Designing a nanobody against a DUF2283 protein

The target is a DUF2283 domain-containing protein from Corynebacterium aquilae, possibly a single domain of it: MSFHVTQNTELDVAYIQLNSNPIAQSREIGQTLIVDVDKFDQAVGVELLSLSHIPLPEDIEKLAHVNKNDVAQLKMGLQTIQRSSVSSGSPTNRSRVDATTQTPTLDPC

The starting nanobody, numbered sequentially like the target: QVQLVESGGGLVQAGGSLRLSCAASGSLLSILAEGWYRQAPGKQRELVAAILSNGRLYYADSVKGRFTLSRDNAKNTVYLQMNSLKPEDTAVYYCNVLQKREYWGQGTQVTVSS

Here is the predicted structure of the unmutated complex.
Amino acid sequence: MSFHVTQNTELDVAYIQLNSNPIAQSREIGQTLIVDVDKFDQAVGVELLSLSHIPLPEDIEKLAHVNKNDVAQLKMGLQTIQRSSVSSGSPTNRSRVDATTQTPTLDPC
Amino acid sequence: QVQLVESGGGLVQAGGSLRLSCAASGSLLSILAEGWYRQAPGKQRELVAAILSNGRLYYADSVKGRFTLSRDNAKNTVYLQMNSLKPEDTAVYYCNVLQKREYWGQGTQVTVSS
């Protein structure tokens, strides 16, 4: 429910949902990175409007506090998008994406 | 939780023009892109035009120079101005919003007669 990645490679965009808190405002760097935050300035989601330059987690942390429980998921979401962007037009061996959730509520898939 | 209301389709002769409108309502935060897809009989649905939340525009090669996408932020409405229409533009046109997930309108028929 809380963590989700949406990607549209034709439009060169992606969204990483970190949690389900209501969005209060958005903050941006340049024209391509937007971080949605809740009323407590905690990151809720990351909007990528260009997949040519995948941001580092540190770039996102400049715009908003990332909850400790969301940091690993943020890194995984960025890696997922990066791997999909690199392999989407390439006839290589099959890309593999692993997803891991942290305790206490769920075991790893 | 996004509702899309399309209008402006119809029958037009080749060389003519139509303007499609898509009004969005509901939970409109964090929209990444808004635009139009089309699907002709026997073909796959294709992206026609989109505008990103940062204002960047995309057009399919087949419509560049003939179609113009614009957005009225106050009305949450996206317009597709279609000029110099050709019979091959005949299709059902679907409004699309890309947010956390995709939302689709019900489609509006555009028919271009020769």
């Amino acid at each position: 429910m809380s963590f989700h990645v949406t990607q549209n490679t034709e439009l060169d965009v992606a969204y990483i949902q970190l949690n389900s808190n209501p969005i209060a405002q958005s903050r941006e760097i340049g024209q391509t990175l937007i971080v949605d935050v809740d009323k407590f300035d905690q990151a809720v989601g990351v909007e990528l409007l260009s997949l040519s330059h995948i941001p580092l987690p540190e770039d996102i942390e400049k715009l908003a506090h990332v909850n400790k429980n969301d940091v690993a998921q943020l890194k995984m979401g960025l890696q997922t998008i990066q791997r999909s962007s690199v392999s989407s037009g390439s006839p290589t061996n099959r890309s593999r994406v692993d997803a891991t959730t942290q305790t206490p509520t769920l075991d790893p898939c | 939780q996004v509702q899309l209301v399309e209008s402006g389709g119809g029958l037009v002769q080749a060389g003519g023009s139509l303007r499609l409108s898509c009004a969005a309502s509901g939970s409109l935060l964090s929209i990444l892109a808004e635009g139009w897809y089309r699907q002709a009989p026997g073909k796959q649905r294709e992206l026609v035009a989109a505008i990103l939340s940062n204002g960047r525009l995309y057009y399919a090669d087949s419509v560049k120079g003939r179609f113009t996408l614009s957005r009225d932020n106050a009305k949450n409405t996206v317009y597709l101005q279609m000029n110099s229409l050709k019979p091959e533009d005949t299709a059902v046109y679907y409004c699309n919003v890309l947010q956390k997930r995709e939302y689709w309108g019900q489609g509006t028929q555009v028919t271009v007669s020769s």

All structures and outcomes here are computed predictions, untested by experiment.

Problem 1. Each trial alters the incumbent, the best binder so far, and contact partners are always target residues. Binder Arg56, in CDR2, hydrogen-bonds to the backbone of target Leu11 and Leu49. Is predicted binding lost on changing Arg56 to Tyr?

Solution. No, it is preserved, and the starting design stays. Tyr56 makes no lasting contact, so the arginine's bonds seem dispensable here.

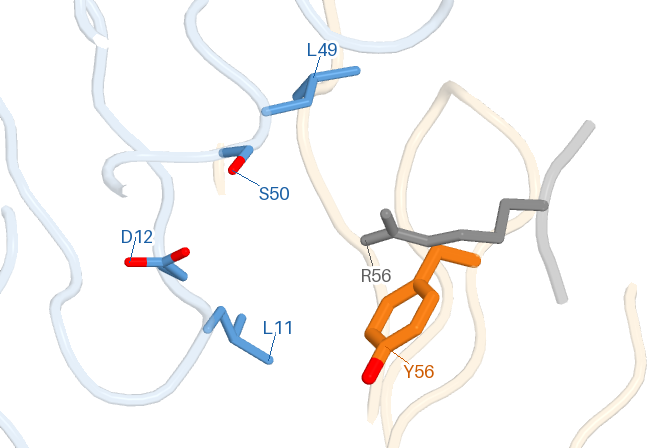
Arg56 to Tyr near target Leu11 and Leu49, with the old side chain gray, the new one orange and target residues blue. The close-ups each come from a single predicted structure, whose polar contacts are dashed; the description keeps to bonds found in a majority of the models.

Problem 2. Leu29, in CDR1, rests against Ile23. Asn54, in CDR2, bonds to the Gln31 backbone and touches Gln31 and Leu49. With Leu29 to Asn and Asn54 to Leu, is the predicted binder stronger or weaker?

Solution. Neither, so the incumbent stands. Asn29 only grazes Ile23, while Leu54 lies against Gln31, Ile34 and Leu49. New hydrophobic packing may offset the lost contacts.

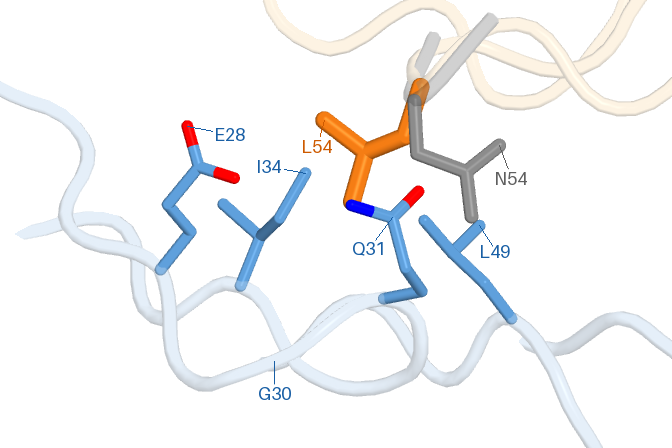
Asn54 to Leu, with target Gln31, Ile34 and Leu49.

Problem 3. Leu29 contacts Ile23, and Arg56 bonds to the backbone of Leu11 and Leu49. How would you characterise predicted binding after Leu29 to Tyr and Arg56 to Tyr?

Solution. Essentially unchanged, and neither change is kept. Tyr29 retains Ile23 and bonds to Ser26. The binder shifts, bringing Tyr56 against Arg94 and Arg96, and binder Tyr58 against Arg94. Aromatic rings pair well with arginine, but these contacts bring no evident advantage.

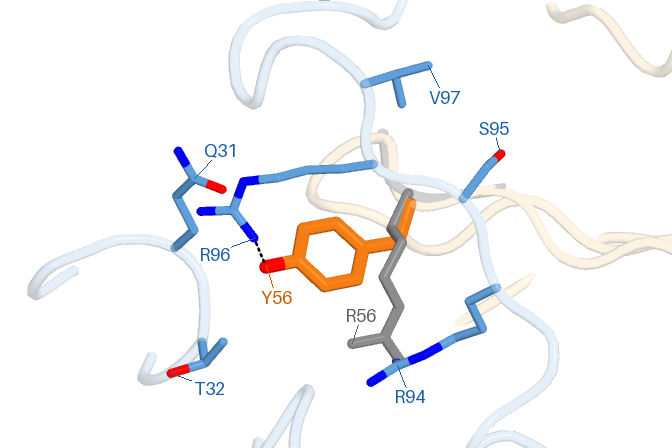
Arg56 to Tyr near target Arg94 and Arg96, with the old binder overlaid on the new pose.

Problem 4. In CDR1, Leu29 leans on Ile23 and Ala33 just brushes Leu11. If Leu29 went to Glu and Ala33 to Asn, would predicted binding suffer?

Solution. Yes, and both are dropped. The pose moves, with Glu29 scarcely reaching Ile23 and Asn33 pressing on Leu11. Polar groups probably suit these hydrophobic partners poorly, though either change could be responsible.

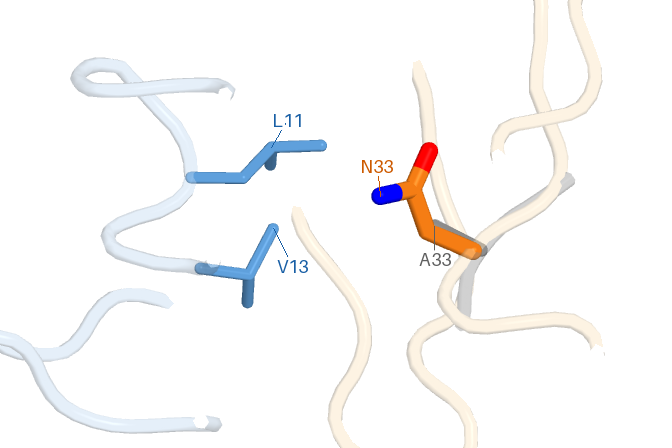
Ala33 to Asn near target Leu11 and Val13, with the old binder overlaid on the new pose.

Problem 5. Asn54 contacts Gln31 and Leu49, and Leu98, in CDR3, sits against Asn8. Is predicted binding lost with Asn54 to Asp and Leu98 to Glu?

Solution. Yes, it declines sharply, and the pair is rejected. The complex cannot be modelled with confidence, so there are no contacts to interpret. Two new negative charges may be unwelcome on an already acidic target.

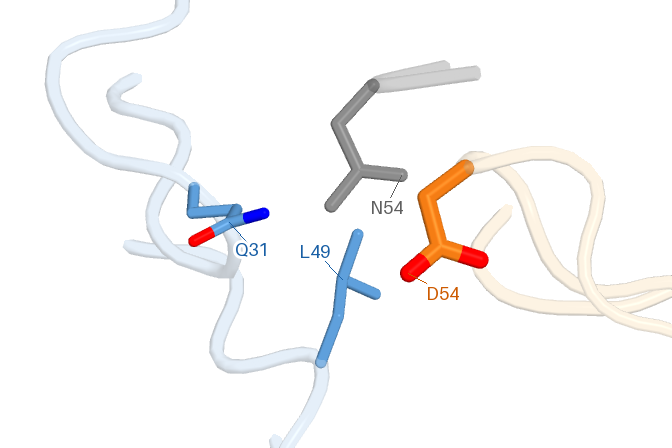
Asn54 to Asp, with target Gln31 and Leu49.

Problem 6. Ser30, in CDR1, hydrogen-bonds to Asp36. Which better describes the Ser30 to Gly variant in the predictions, a stronger binder or a weaker one?

Solution. A stronger binder, and the new incumbent. Gly30 lightly touches Tyr15, Ile23, Asp36 and Glu47, and binder Leu29 now also reaches Ala24. Glycine's small size and flexibility may let the loop settle more comfortably, outweighing the lost bond.

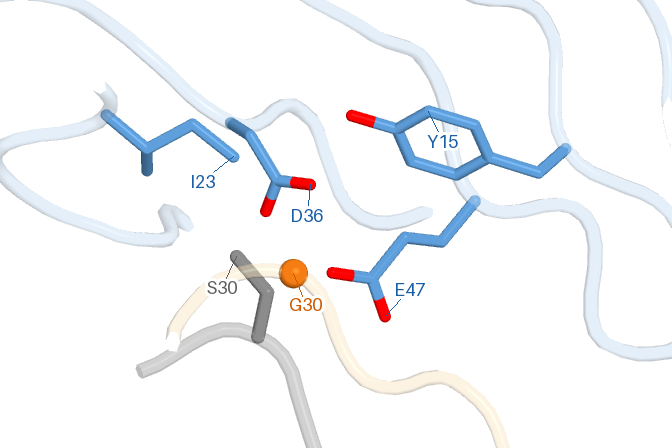
Ser30 to Gly among target Tyr15, Ile23, Asp36 and Glu47.

Problem 7. Ser53, in CDR2, bonds to Glu47. Lys100, in CDR3, lies on Tyr15 and bonds through its backbone to Thr6. What is the predicted outcome of Ser53 to Glu with Lys100 to Arg?

Solution. Improved binding, and both join Gly30 in the incumbent. Arg100 keeps the lysine's contacts, adds Gln17 and Ile23, and bonds to the Asn21 backbone. Glu53 meets Ile34 but sits near the like charge of Glu47. Arginine's reach and Glu53's packing could each help, and the trial cannot separate them.

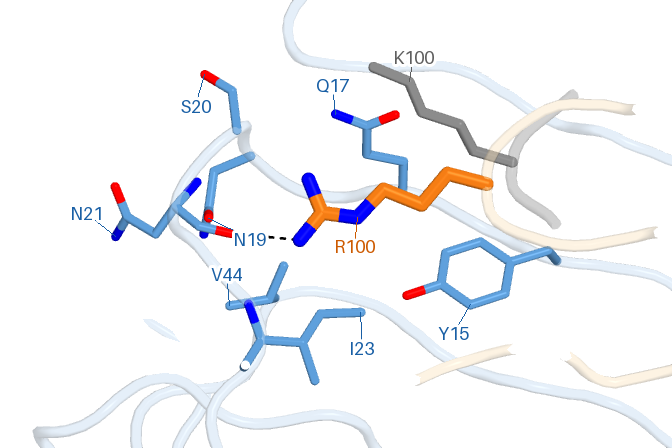
Lys100 to Arg, with target Tyr15, Gln17, Asn21 and Ile23.

Problem 8. In CDR2, Leu52 contacts Val13, while Asn54 bonds to the Gln31 backbone and touches Leu49. Would predicted binding suffer with Leu52 to Phe and Asn54 to Gly?

Solution. Yes, so the incumbent remains. Phe52 covers Leu11 and Val13, but Gly54 has no stable partner, and binder Ala50 and Arg56 lose their contacts with Leu11. The larger ring or the missing side chain may unsettle the loop.

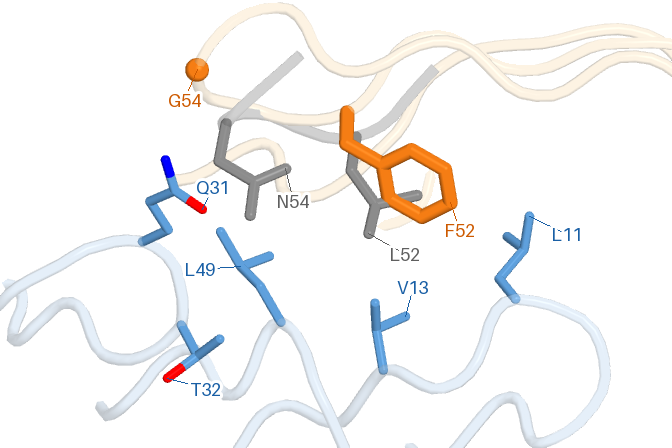
Leu52 to Phe and Asn54 to Gly, with target Leu11, Val13, Gln31 and Leu49.

Problem 9. Arg100 lies along Tyr15, Gln17 and Ile23, with bonds to Thr6 and Asn21. Is predicted binding lost with Arg100 to Ala?

Solution. No, it is preserved, though without a gain the arginine stays. Ala100 keeps the backbone bond to Thr6 and still touches Tyr15 and Gln17. The arginine's long tip apparently adds little.

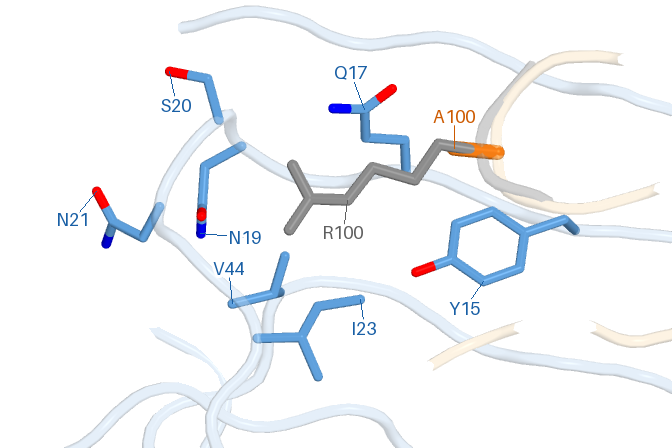
Arg100 to Ala, with target Tyr15, Gln17, Asn21 and Ile23.

Problem 10. In CDR3, Leu98 now rests on Thr6, and Arg101 lies against His4 and bonds to His4 and Gln17. Do Leu98 to Ser and Arg101 to Leu give a stronger or weaker predicted binder?

Solution. A far weaker one, which is discarded. Neither new residue holds a contact, and Arg100 loses both its Thr6 bond and its packing on Gln17. CDR3 seems to loosen as a whole.

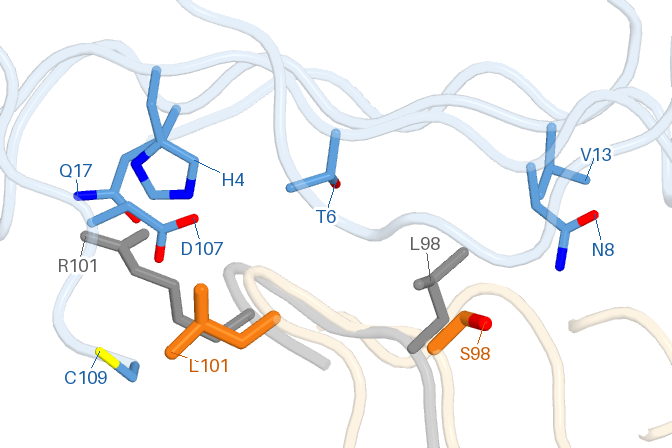
Leu98 to Ser and Arg101 to Leu, with target His4, Thr6, Asn8 and Gln17.

Problem 11. Leu52 sits on Val13, and Asn54 engages Gln31 and Leu49. How would you characterise predicted binding after Leu52 to Pro and Asn54 to Gly?

Solution. Greatly impaired, and neither is kept. Pro52 touches Leu11 instead of Val13, and Gly54 finds no steady partner. Binder Glu53 gains Leu49 as Leu32 loses it, and Arg56 releases Leu11. Since trial 8 shares Gly54, the steeper fall points to proline, which may distort the backbone.

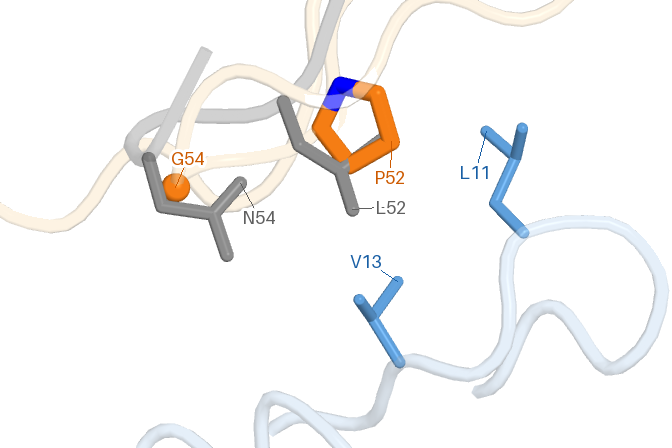
Leu52 to Pro and Asn54 to Gly near target Leu11 and Val13, with the old binder overlaid on the new pose.

Problem 12. Leu29 contacts Ile23 and Ala24, and Leu98 contacts Thr6. If Leu29 went to Phe and Leu98 to Ala, would predicted binding suffer?

Solution. Yes, severely, and the incumbent holds. Phe29 keeps both partners and adds Gln25, but Ala98 loses touch. Arg100 gives up its Thr6 bond, and Arg101 its His4 packing and Gln17 bond. The location of these losses suggests that Leu98 braces CDR3, although Phe29 may contribute to the decline.

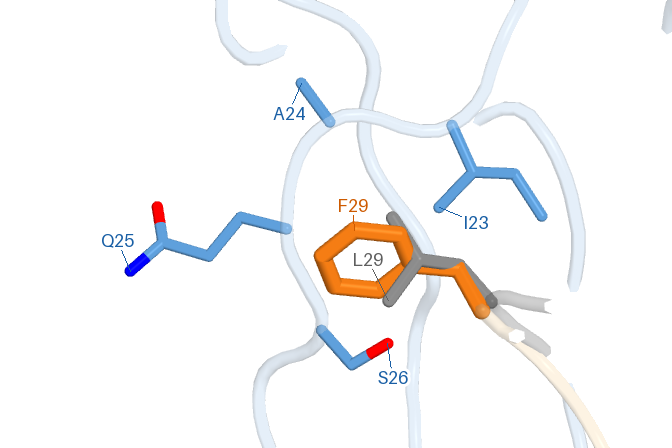
Leu29 to Phe, with target Ile23, Ala24 and Gln25.

Problem 13. Asn54 contacts Gln31 and Leu49, and Arg101 bonds to His4 and Gln17. Is predicted binding lost with Asn54 to Val and Arg101 to Asp?

Solution. Yes, it declines, so both are dropped. Val54 keeps only Leu49 and Asp101 only a bond to His4, while the Arg100 backbone gains a bond to His4. The shortened reach or reversed charge at 101 may be costly, but valine could share the blame.

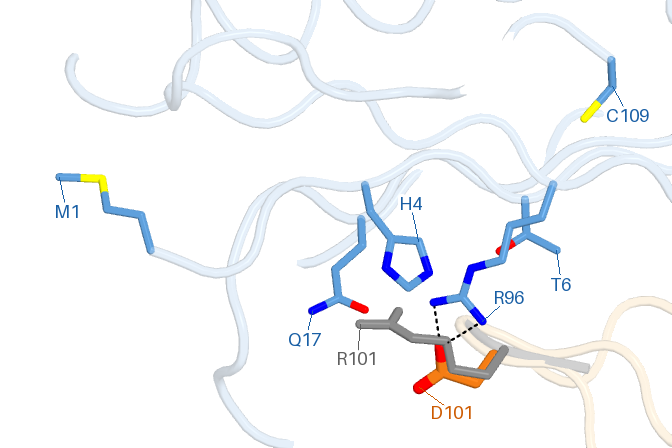
Arg101 to Asp, with target His4, Thr6 and Gln17.

Problem 14. Arg56 bonds to the Leu11 backbone, and Leu98 lies against Thr6. With Arg56 to Lys and Leu98 to Ser, is the predicted binder stronger or weaker?

Solution. Weaker, and it is set aside. The pose shifts, Lys56 holds no contact, and Tyr58 takes over the Leu11 bond. Ser98 merely grazes Asn8, while Arg100 and Arg101 lose the same contacts as in trial 12. That repetition again implicates the removal of Leu98.

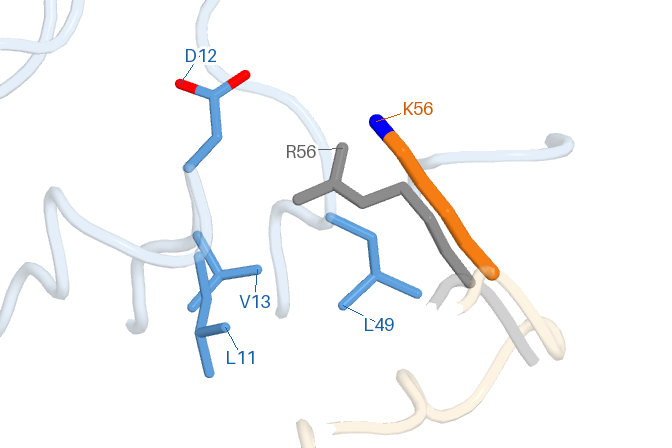
Arg56 to Lys, with target Leu11, Asp12 and Leu49.

Problem 15. Arg100 contacts Thr6, Tyr15, Gln17, Asn21 and Ile23, and Arg101 contacts His4 and Gln17. What is the predicted outcome of Arg100 to Tyr with Arg101 to Lys?

Solution. Binding is about unchanged, and both arginines stay. Tyr100 retains the Thr6 backbone bond and packing on Tyr15, while Lys101 only brushes Thr6. Arg101's particular bonds thus look expendable, perhaps because lysine preserves the charge.

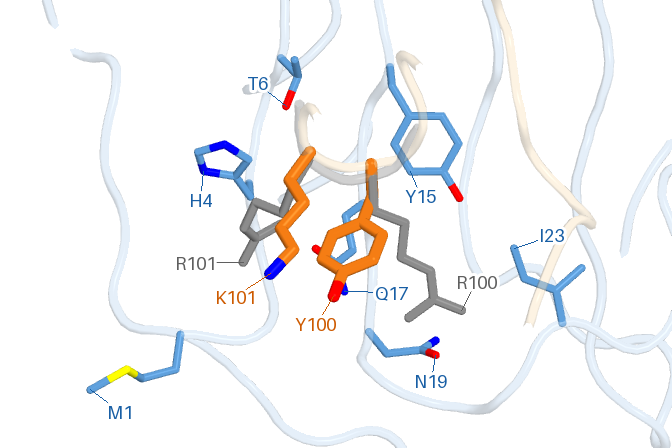
Arg100 to Tyr and Arg101 to Lys, with target His4, Thr6, Tyr15 and Gln17.

Problem 16. Leu29 touches Ile23 and Ala24, and Asn54 touches Leu49 and bonds to the Gln31 backbone. Would predicted binding suffer with Leu29 to Phe and Asn54 to Asp?

Solution. Yes, and the pair is rejected. Phe29 keeps the leucine's partners, but Asp54 retains only Leu49. Glu53 trades Ile34 for Leu49, and Arg56 releases Leu11. Aspartate cannot donate a side-chain hydrogen bond and puts a second acid beside Glu53, making it the likelier cause.

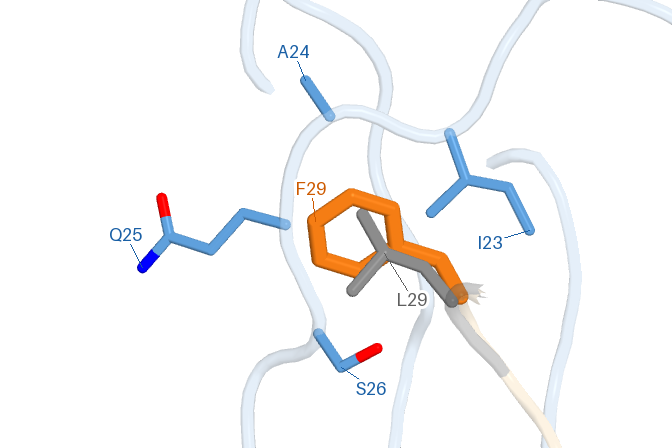
Leu29 to Phe near target Ile23 and Ala24, with the old binder overlaid on the new pose.

Problem 17. Arg100 spans Tyr15, Gln17 and Ile23 and bonds to Thr6 and Asn21. Is predicted binding lost with Arg100 to Thr?

Solution. Yes, it declines, and arginine stays. Thr100 keeps Thr6, Tyr15 and Gln17, just as the tolerated alanine does, so contacts do not explain the difference. Branching close to the backbone may fit poorly here.

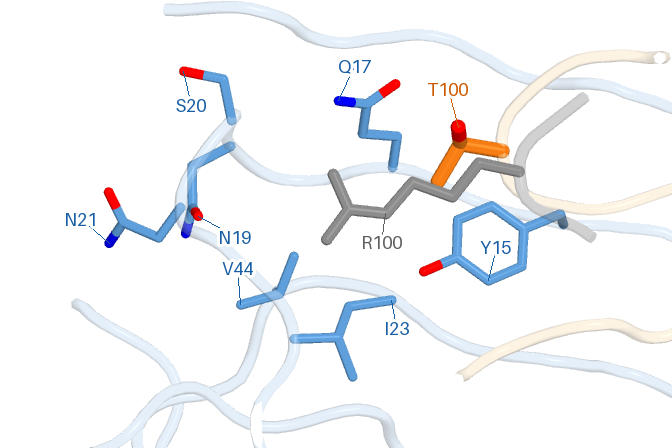
Arg100 to Thr, with target Tyr15, Gln17, Asn21 and Ile23.

Problem 18. Starting from those same Arg100 contacts, does Arg100 to Gly give a stronger or weaker predicted binder?

Solution. A weaker one, also discarded. Gly100 makes backbone bonds to His4 and Thr6 but no longer covers Tyr15. Binder Leu32 loses Tyr15 too, and Arg101 loses its Gln17 bond. At least a methyl group seems necessary to pack here and steady the loop.

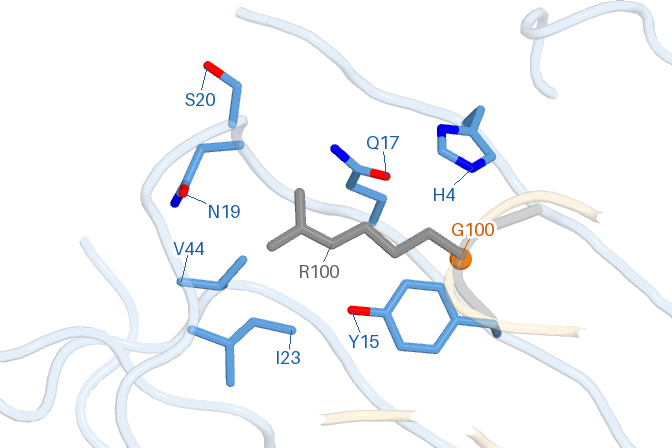
Arg100 to Gly, with target His4, Tyr15 and Gln17.

Problem 19. In CDR1, Leu29 contacts Ile23 and Ala24, and Leu32 contacts Val13, Ala14, Tyr15, Glu47 and Leu49. How would you characterise predicted binding after Leu29 to Val and Leu32 to Phe?

Solution. Improved, and both are adopted. Val29 meets Ile23 and Gln25, while Phe32 keeps all the leucine's partners except Ala14. A broad ring may cover this largely hydrophobic strand surface better, but neither change is tested alone.

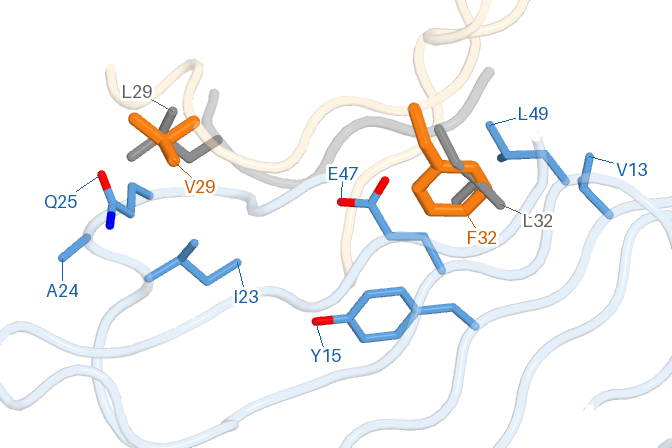
Leu29 to Val and Leu32 to Phe, with target Val13, Tyr15, Ile23, Gln25, Glu47 and Leu49.

The best design overall carries Val29, Gly30, Phe32, Glu53 and Arg100, and is predicted to bind far better than the start, with a confidently modelled interface: QVQLVESGGGLVQAGGSLRLSCAASGSLVGIFAEGWYRQAPGKQRELVAAILENGRLYYADSVKGRFTLSRDNAKNTVYLQMNSLKPEDTAVYYCNVLQRREYWGQGTQVTVSS

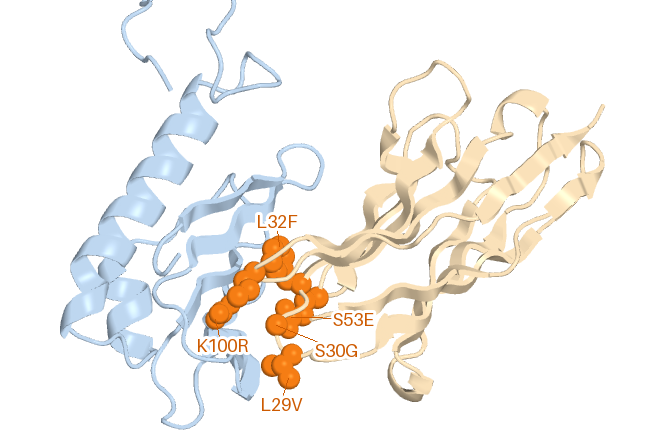
The final complex, with the target pale blue, the binder pale orange and the changed side chains as orange spheres.

Against this target, the predictions favor hydrophobic cover for Leu11, Val13, Tyr15 and Leu49, supplied by binder Phe32, Leu47, Ala50, Leu52 and Tyr58. In CDR1 they favor a modest nonpolar residue at 29, facing Ile23, and glycine at 30, the only gain traced to a single change. In CDR2 they favor Leu52 and Asn54, though leucine at 54 is tolerated in one pairing and Arg56 can give way to tyrosine. Glu53 is carried along without proof of its own worth.

In CDR3 the predictions favor keeping Leu98 beside target Thr6 and Asn8, since every variant lacking it fares worse, albeit always with a second change. Position 100 needs a side chain against Tyr15, with arginine, alanine or tyrosine serving, and position 101, near His4, appears to prefer a positive charge.

The predictions argue most directly against glycine or threonine at 100. On the evidence of paired changes, they also disfavor proline or phenylalanine at 52, glycine, aspartate or valine at 54, small or acidic residues at 98, leucine or aspartate at 101, and Glu29 together with Asn33.